The target was a YCII-related domain-containing protein from Rhodobacterales, and the sequence used may be one domain of it. Its binding site combined a helical surface, neighbouring strands and their loops. The binder was a nanobody, numbered here sequentially along the chain.

Target sequence: MIEKSIEIYYDVSTILHAPGGDLLAALEFRNDALEVIDAALEDAGAGEWEGAEIGTDPLTGAPEVNFGFAVDDFDLAEAIVRAAVADTPYVGIREIRRSEQGAPHYA

Starting nanobody: EVQLVESGGGLVEAGGSLRLSCVASGLTFSLSVMAWFRQVPGQEREFVSHIDIRTGTTYYADSVKGRFTISRDNAKNAMYLQMNELKPDDTAVYYCAAVEDLFSSSRRSSSGFFWGQGTQVTVSS

Predicted starting complex, target first:
């Protein structure tokens, strides 16, 4: 039963002020941000990690990162995520996407 | 484990061209981005270019724009760097790098980032 998921996106080139050449920094950011968010969702029993990617902006080619969680309640999960990152370097979420079809691109 | 093997380096006169290749093997999951970096001994590695393996979107360091072209061949798990109008300042060891996606189905501790062994490019004046 594929159910609800959220996908969390960051424009790491904007956050790191290091466009294009900072793929290693983007990877470190992704992995560190994921660890913070995963811990918060796991502690609350509000989400289960599905996967993580590095992609690129289709116009500029600059790195972007994303990762996703299976959730039961979109609003609760998003609130937990935003609270978890509020006082951290990972506060700059570009977008949280909701899906009721799951997140097959992580599989 | 993912392994990256570069080839195509060598000695070339200024103004000349070289084509570098990087072939990936040992893939557990798909690659998302592949990149070229270069390093002069005693200096930090410098970003050259990357390509999104899924979309083909490219990005270049300012120092190589218009002279270098990155491309991919997903059927061969390969990435290429066509280097034209080479300058002595392009002399370096060129490293292939790749990012692999992460999935919850295995509790991997890997960062998902891999380096090749490097290939020497020497541009004589």
């Amino acid at each position: 039963m594929i159910e609800k998921s959220i996908e969390i996106y960051y424009d790491v080139s904007t956050i790191l002020h290091a466009p294009g050449g900072d793929l290693l920094a983007a990877l470190e950011f992704r992995n560190d941000a994921l660890e913070v968010i995963d811990a918060a969702l796991e502690d609350a029993g509000a989400g289960e990690w599905e996967g993580a990617e590095i992609g690129t902006d289709p116009l500029t080619g600059a790195p972007e990162v994303n990762f996703g969680f299976a959730v039961d309640d979109f609003d609760l999960a998003e609130a937990i995520v935003r609270a978890a990152v509020a006082d951290t370097p990972y506060v700059g979420i570009r977008e949280i996407r909701r899906s009721e079809q799951g997140a097959p691109h992580y599989a | 484990e993912v392994q990256l093997v570069e080839s195509g380096g060598g000695l070339v006169e200024a103004g000349g061209s070289l084509r570098l290749s990087c072939v990936a093997s040992g893939l557990t999951f798909s690659l998302s981005v592949m990149a070229w970096f270069r390093q002069v001994p005693g200096q930090e590695r410098e970003f050259v270019s990357h390509i999104d393996i899924r979309t083909g979107t490219t990005y270049y360091a300012d120092s190589v724009k218009g002279r270098f072209t990155i491309s991919r061949d997903n059927a061969k798990n390969a990435m290429y760097l066509q280097m034209n109008e080479l300058k002595p300042d392009d002399t370096a060891v060129y490293y292939c790098a790749a990012v692999e996606d992460l999935f919850s189905s295995s509790r991997r501790s890997s960062s998902g980032f891999f380096w090749g062994q490097g290939t020497q490019v020497t541009v004589s004046s």

On the target, the helical part included L23, L24, L27, R30 and N31, with Y106 near the chain's end. The strand residues ran from W49 to D57, and loops supplied G20, G21 and P58. Each design was made from the best so far, the incumbent, and compared with it. All structures and outcomes here were predicted by a model, and none was checked by experiment.

The first design made the swap S111H in CDR3, where the serine only grazed the target's L27, R30 and N31. Predicted binding stayed about the same, and the starting design remained the incumbent. The histidine formed a hydrogen bond through its backbone to the target's R30, while the binder's D52 lost one to the backbone of target T56, so gains and losses may have cancelled.

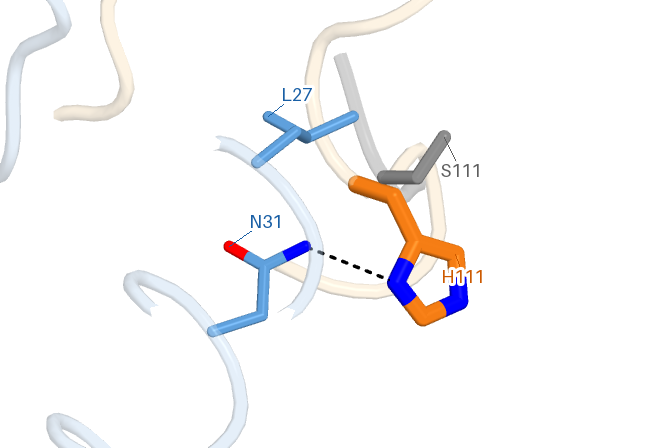
S111H is shown beside target L27 and N31, with the old side chain gray, the new one orange and target residues blue. Throughout, dashed lines are the polar contacts of just the one model drawn; the text goes by what most predictions agree on, which may be fewer bonds.

Next came S32T in CDR1 and F113W in CDR3. S32 had hydrogen-bonded to the backbone of target I54, and F113 had rested against target L23, L24 and L27. The pair was predicted to weaken binding, and the model could not place the nanobody reliably. Both swaps added bulk at existing contacts, so crowding was plausible, but neither could be singled out.

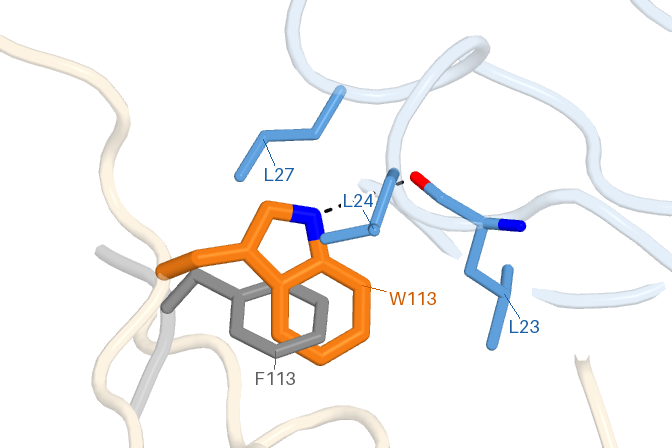
F113W is shown with target L23, L24 and L27.

D52K in CDR2 was combined with V99M in CDR3. The aspartate had hydrogen-bonded to both side chain and backbone of target T56, and the valine had touched target L23 and I54. This design came out far behind in the prediction, with no dependable binding pose. Lysine cannot accept hydrogen bonds as aspartate does, and methionine may have been too long for the valine's space.

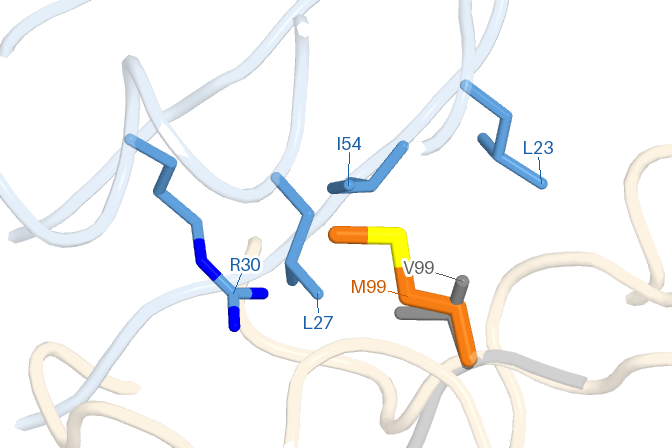
V99M is shown, laid onto the earlier design's pose, among target L23, L27, R30 and I54.

The swap A35P changed a CDR1 alanine that only brushed target L23. The modelled interaction got stronger, and this design became the incumbent. The proline ring sat against L23, and two CDR3 hydrogen bonds appeared, from the backbone of E100 to target R30 and from D101 to the backbone of target I54. Proline probably filled a small hydrophobic gap, and its rigidity may have helped position nearby residues.

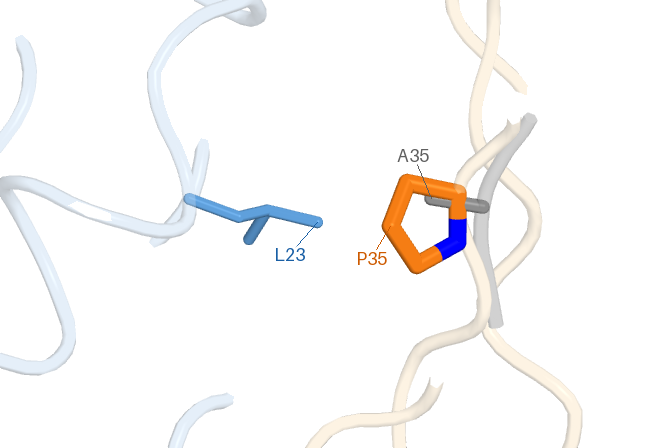
A35P is shown next to target L23.

The following design paired V33I in CDR1 with D101N in CDR3. V33 had touched only target L23, while D101 had bonded to the backbone of target I54 but lay against the like-charged target E53. Together they were predicted to strengthen binding, and both were carried forward. Isoleucine reached beyond L23 to the target's I54, G55 and T56, and asparagine kept the aspartate's contacts without its charge. The binder's V99 also gained target L27. Fuller packing and relief of repulsion were both reasonable explanations.

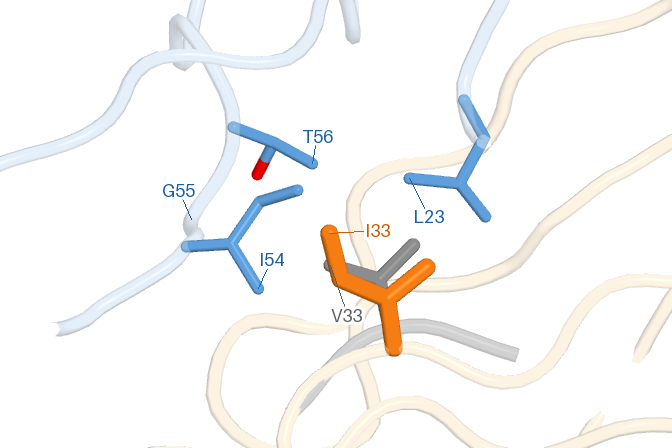
V33I is shown with target L23, I54, G55 and T56.

Two CDR3 phenylalanines were then replaced through F103Y and F113I. In the incumbent, F103 had leaned on target Y106, and F113 on target L24 and L27. The design came out ahead in the prediction and took over as incumbent. Tyrosine kept the Y106 contact and added packing and a hydrogen bond with target E53, while the smaller I113 retained only L27. The binder's D52 also regained its bond to the backbone of target T56. The new hydroxyl offered the clearest rationale, though its effect was not isolated.

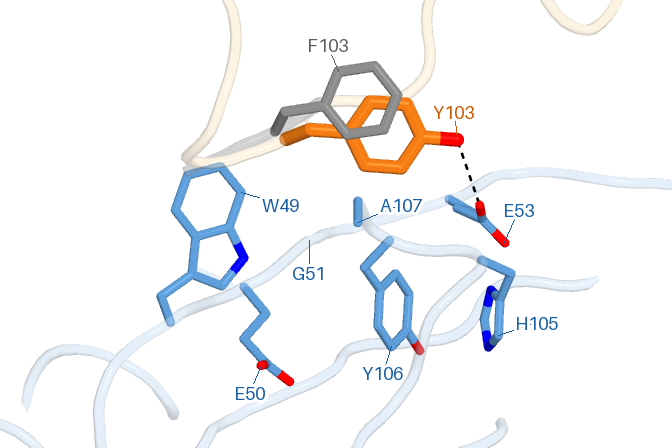
F103Y is shown with target E53, Y106 and their neighbours.

I33V and Y103F restored two starting residues. I33 had spanned target L23 and I54 to T56, and Y103 had engaged target E53 and Y106. The modelled interaction got much weaker. Valine reached only L23 and phenylalanine only Y106. The binder's D52 also lost its bond to the backbone of target T56, and V99 lost target L27. Removing just a methyl and a hydroxyl appeared to loosen a wider set of contacts.

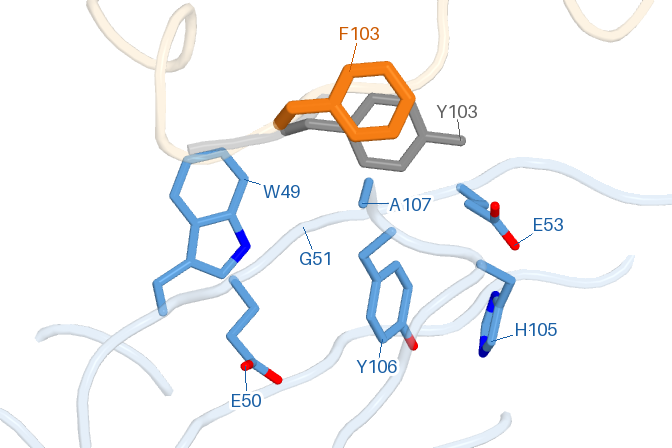
Y103F is shown near target W49, E53 and Y106.

P35A and N101D were also reversions. The proline had contacted target L23, and the asparagine had met target E53 and the backbone of I54. Predicted binding weakened sharply. Alanine hardly reached L23, and aspartate kept the I54 bond but again put a negative charge beside E53. The result agreed with the earlier gain from proline alone, and left the charge's share uncertain.

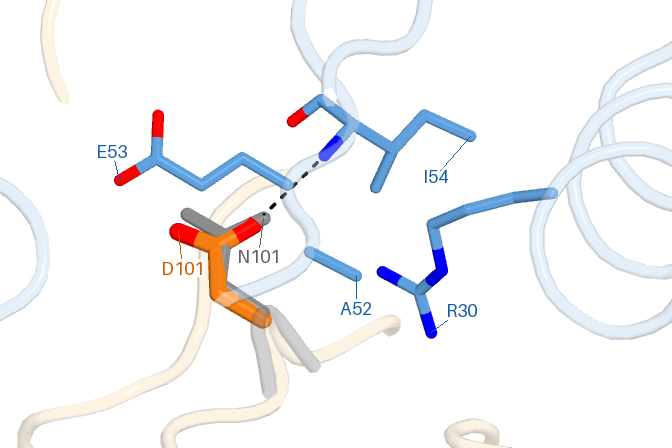
N101D is shown with target R30, A52, E53 and I54.

Another design joined T57F in CDR2 to Y103F. The threonine had lain against target T56 and P58, and the tyrosine against target E53 and Y106. It fell far behind the incumbent in the prediction. F57 kept T56 but traded P58 for target T60 and G61, and F103 lost E53. The binder's T55 picked up target T56 and P58, but I33, H50 and V99 each lost a contact. The bulky ring may have shifted CDR2, compounding the loss of the hydroxyl.

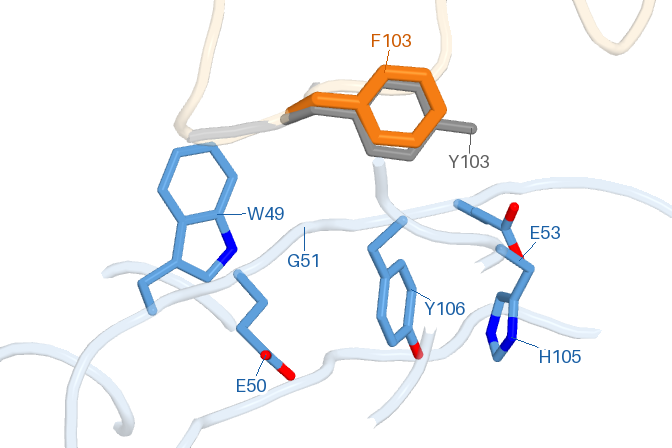
Y103F is shown with target W49, E50, G51, E53, H105 and Y106.

S105I and I113E both lay in CDR3. S105 had only skimmed target Y106 and A107, whereas I113 had sat against target L27. The pair was predicted to weaken binding greatly, and no trustworthy pose emerged. Placing a charged glutamate against a leucine was a likely penalty, although the larger residue at 105 could also have interfered.

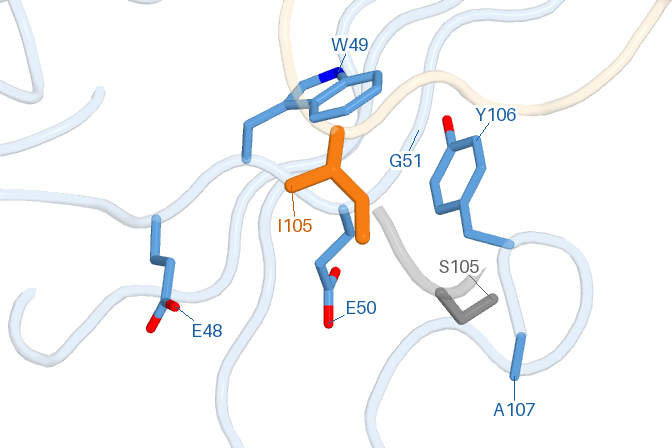
S105I is shown, laid onto the earlier design's pose, near target W49, E50, Y106 and A107.

D52L was tried with S111Y. D52 had held target T56 through hydrogen bonds, and the backbone of S111 had bonded to target N31. The modelled interaction became far weaker. Leucine touched only target G55, and tyrosine lay against N31 without the bond. The binder's I33 lost target G55 and T56, and H50 lost its bond to target G61. As with lysine earlier, position 52 had no side-chain acceptor left for T56, which may have unsettled the surrounding contacts.

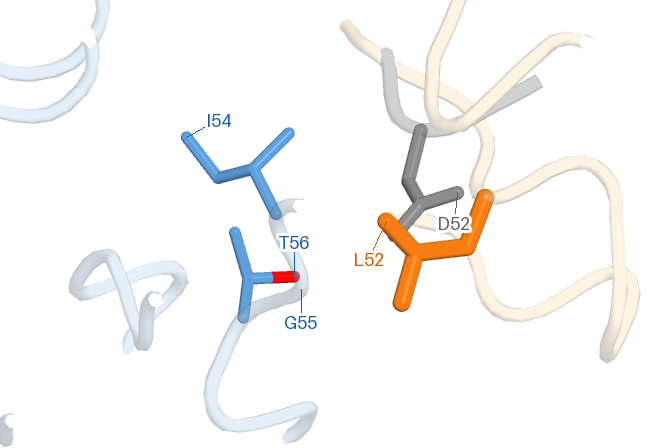
D52L is shown with target I54, G55 and T56.

The lone swap R108S removed a CDR3 arginine that had rested on target W49. Predicted binding was essentially unchanged, and the incumbent stayed. Serine made no consistent contact with the target, suggesting that the arginine's contact with the tryptophan had contributed little.

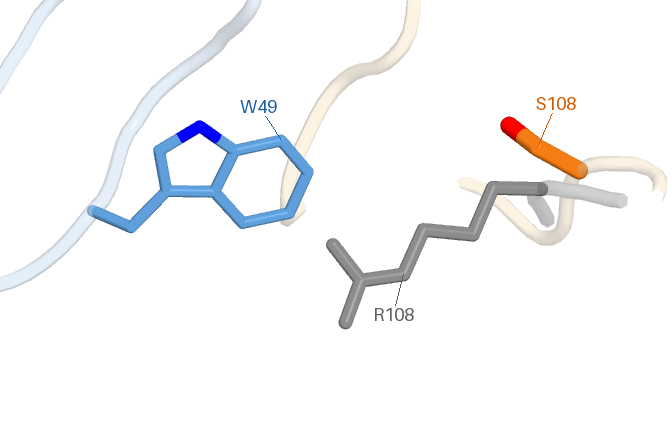
R108S is shown beside target W49.

Y59L in CDR2 was then paired with S111Y. Y59 had covered target G20 and G21, and S111 had made its backbone bond to target N31. The design finished about level in the prediction and was not adopted. Leucine contacted target G20 and G61, and Y111 kept the N31 bond, though the binder's V99 lost target L27. A backbone bond can survive a change of side chain, which may explain the tolerance at 111. This also made D52L the likelier cause of the earlier drop with S111Y.

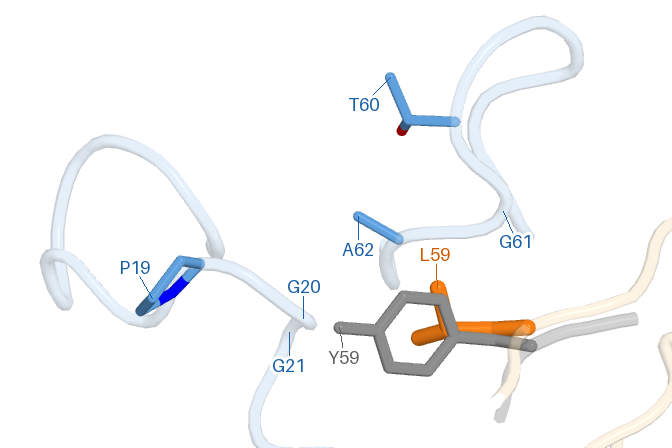
Y59L is shown among target G20, G21, T60 and G61.

H50P and Y59H changed CDR2 together. H50 had bonded to the backbone of target G61 and touched P63, while Y59 had lain over target G20 and G21. A large weakening of binding was predicted. Proline had no lasting target contact. H59 bonded to the backbones of target D57 and G61, but the binder's D52 and T57 lost their packing with target T56, and V99 lost target L23. The new bonds apparently could not offset these losses, and proline may have distorted its strand.

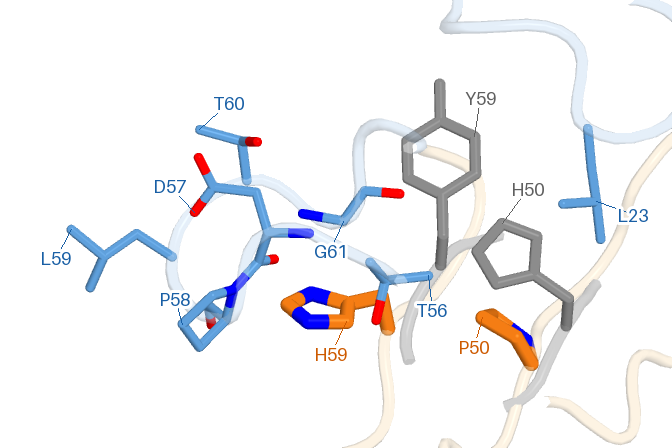
Y59H and H50P are shown with target L23 and the stretch from T56 to G61.

I33S and L102V shortened two hydrophobic side chains. I33 had bridged target L23 and I54 to T56, and L102 in CDR3 had touched target R30 and W49 while pairing backbone to backbone with A52. The design came out well behind in the prediction. Serine scarcely met L23, and valine kept W49 and A52 but lost R30. The binder's H50 and T57 lost contacts too. Reduced packing was the likely cause, consistent with the earlier design that shortened residue 33.

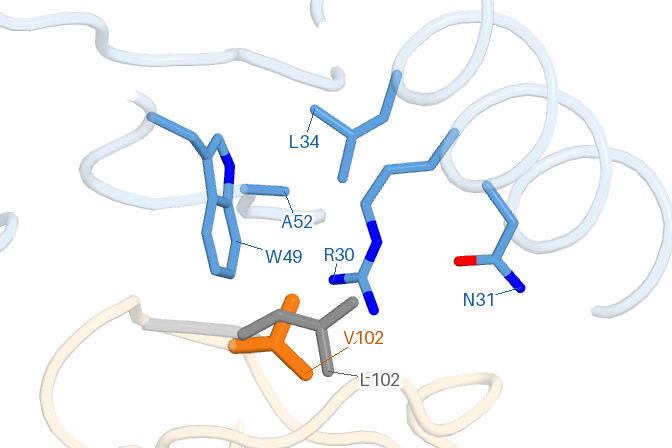
L102V is shown with target R30, N31, L34, W49 and A52.

H50P was also combined with L102P. The histidine had engaged target G61 and P63, and the leucine target R30, W49 and the backbone of A52. The modelled interaction weakened severely, leaving no credible pose. Proline lacks a backbone NH and could have disrupted the pairing with A52, but H50P had already featured in a large loss, so the blame could not be divided.

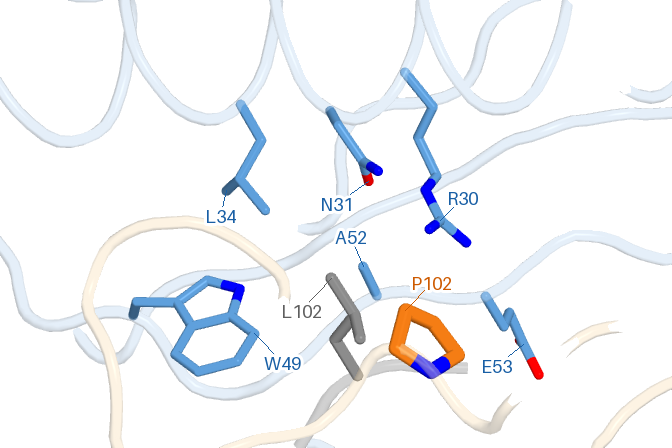
L102P is shown with target R30, W49, A52 and E53.

The best design overall carried V33I, A35P, D101N, F103Y and F113I. It was predicted to bind far more strongly than the starting nanobody, with a confidently modelled interface.

Final nanobody: EVQLVESGGGLVEAGGSLRLSCVASGLTFSLSIMPWFRQVPGQEREFVSHIDIRTGTTYYADSVKGRFTISRDNAKNAMYLQMNELKPDDTAVYYCAAVENLYSSSRRSSSGIFWGQGTQVTVSS

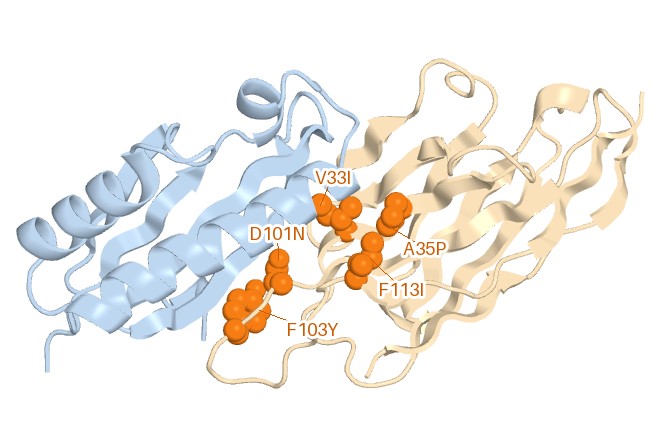
The final complex is shown with the target pale blue, the binder pale orange and the side chains that differ from the start as orange spheres.

For this target, the predictions favored close hydrophobic packing over L23, L27 and I54, supplied by the binder's I33, P35, V99 and I113. Only proline's benefit was shown by a single swap. Along the target's strand, they favored keeping the backbone pairing of binder L102 and S104 with target A52 and E50. Beside target E53, they favored uncharged polar partners, N101 and Y103. In CDR2, the favored arrangement kept an acceptor, D52, for target T56, a compact T57, and H50 bonded to target G61. Binder positions 108 and 111 looked permissive, and 59 appeared to accept leucine.

The changes to avoid, all inferred from paired swaps, were a negative charge at binder 101 or 113, a smaller residue at 33, loss of the hydroxyl at 103, lysine or leucine at 52, and proline at 50 or 102. Extra bulk at 32, 57, 99, 105 or 113 also appeared only in designs with weaker predicted binding.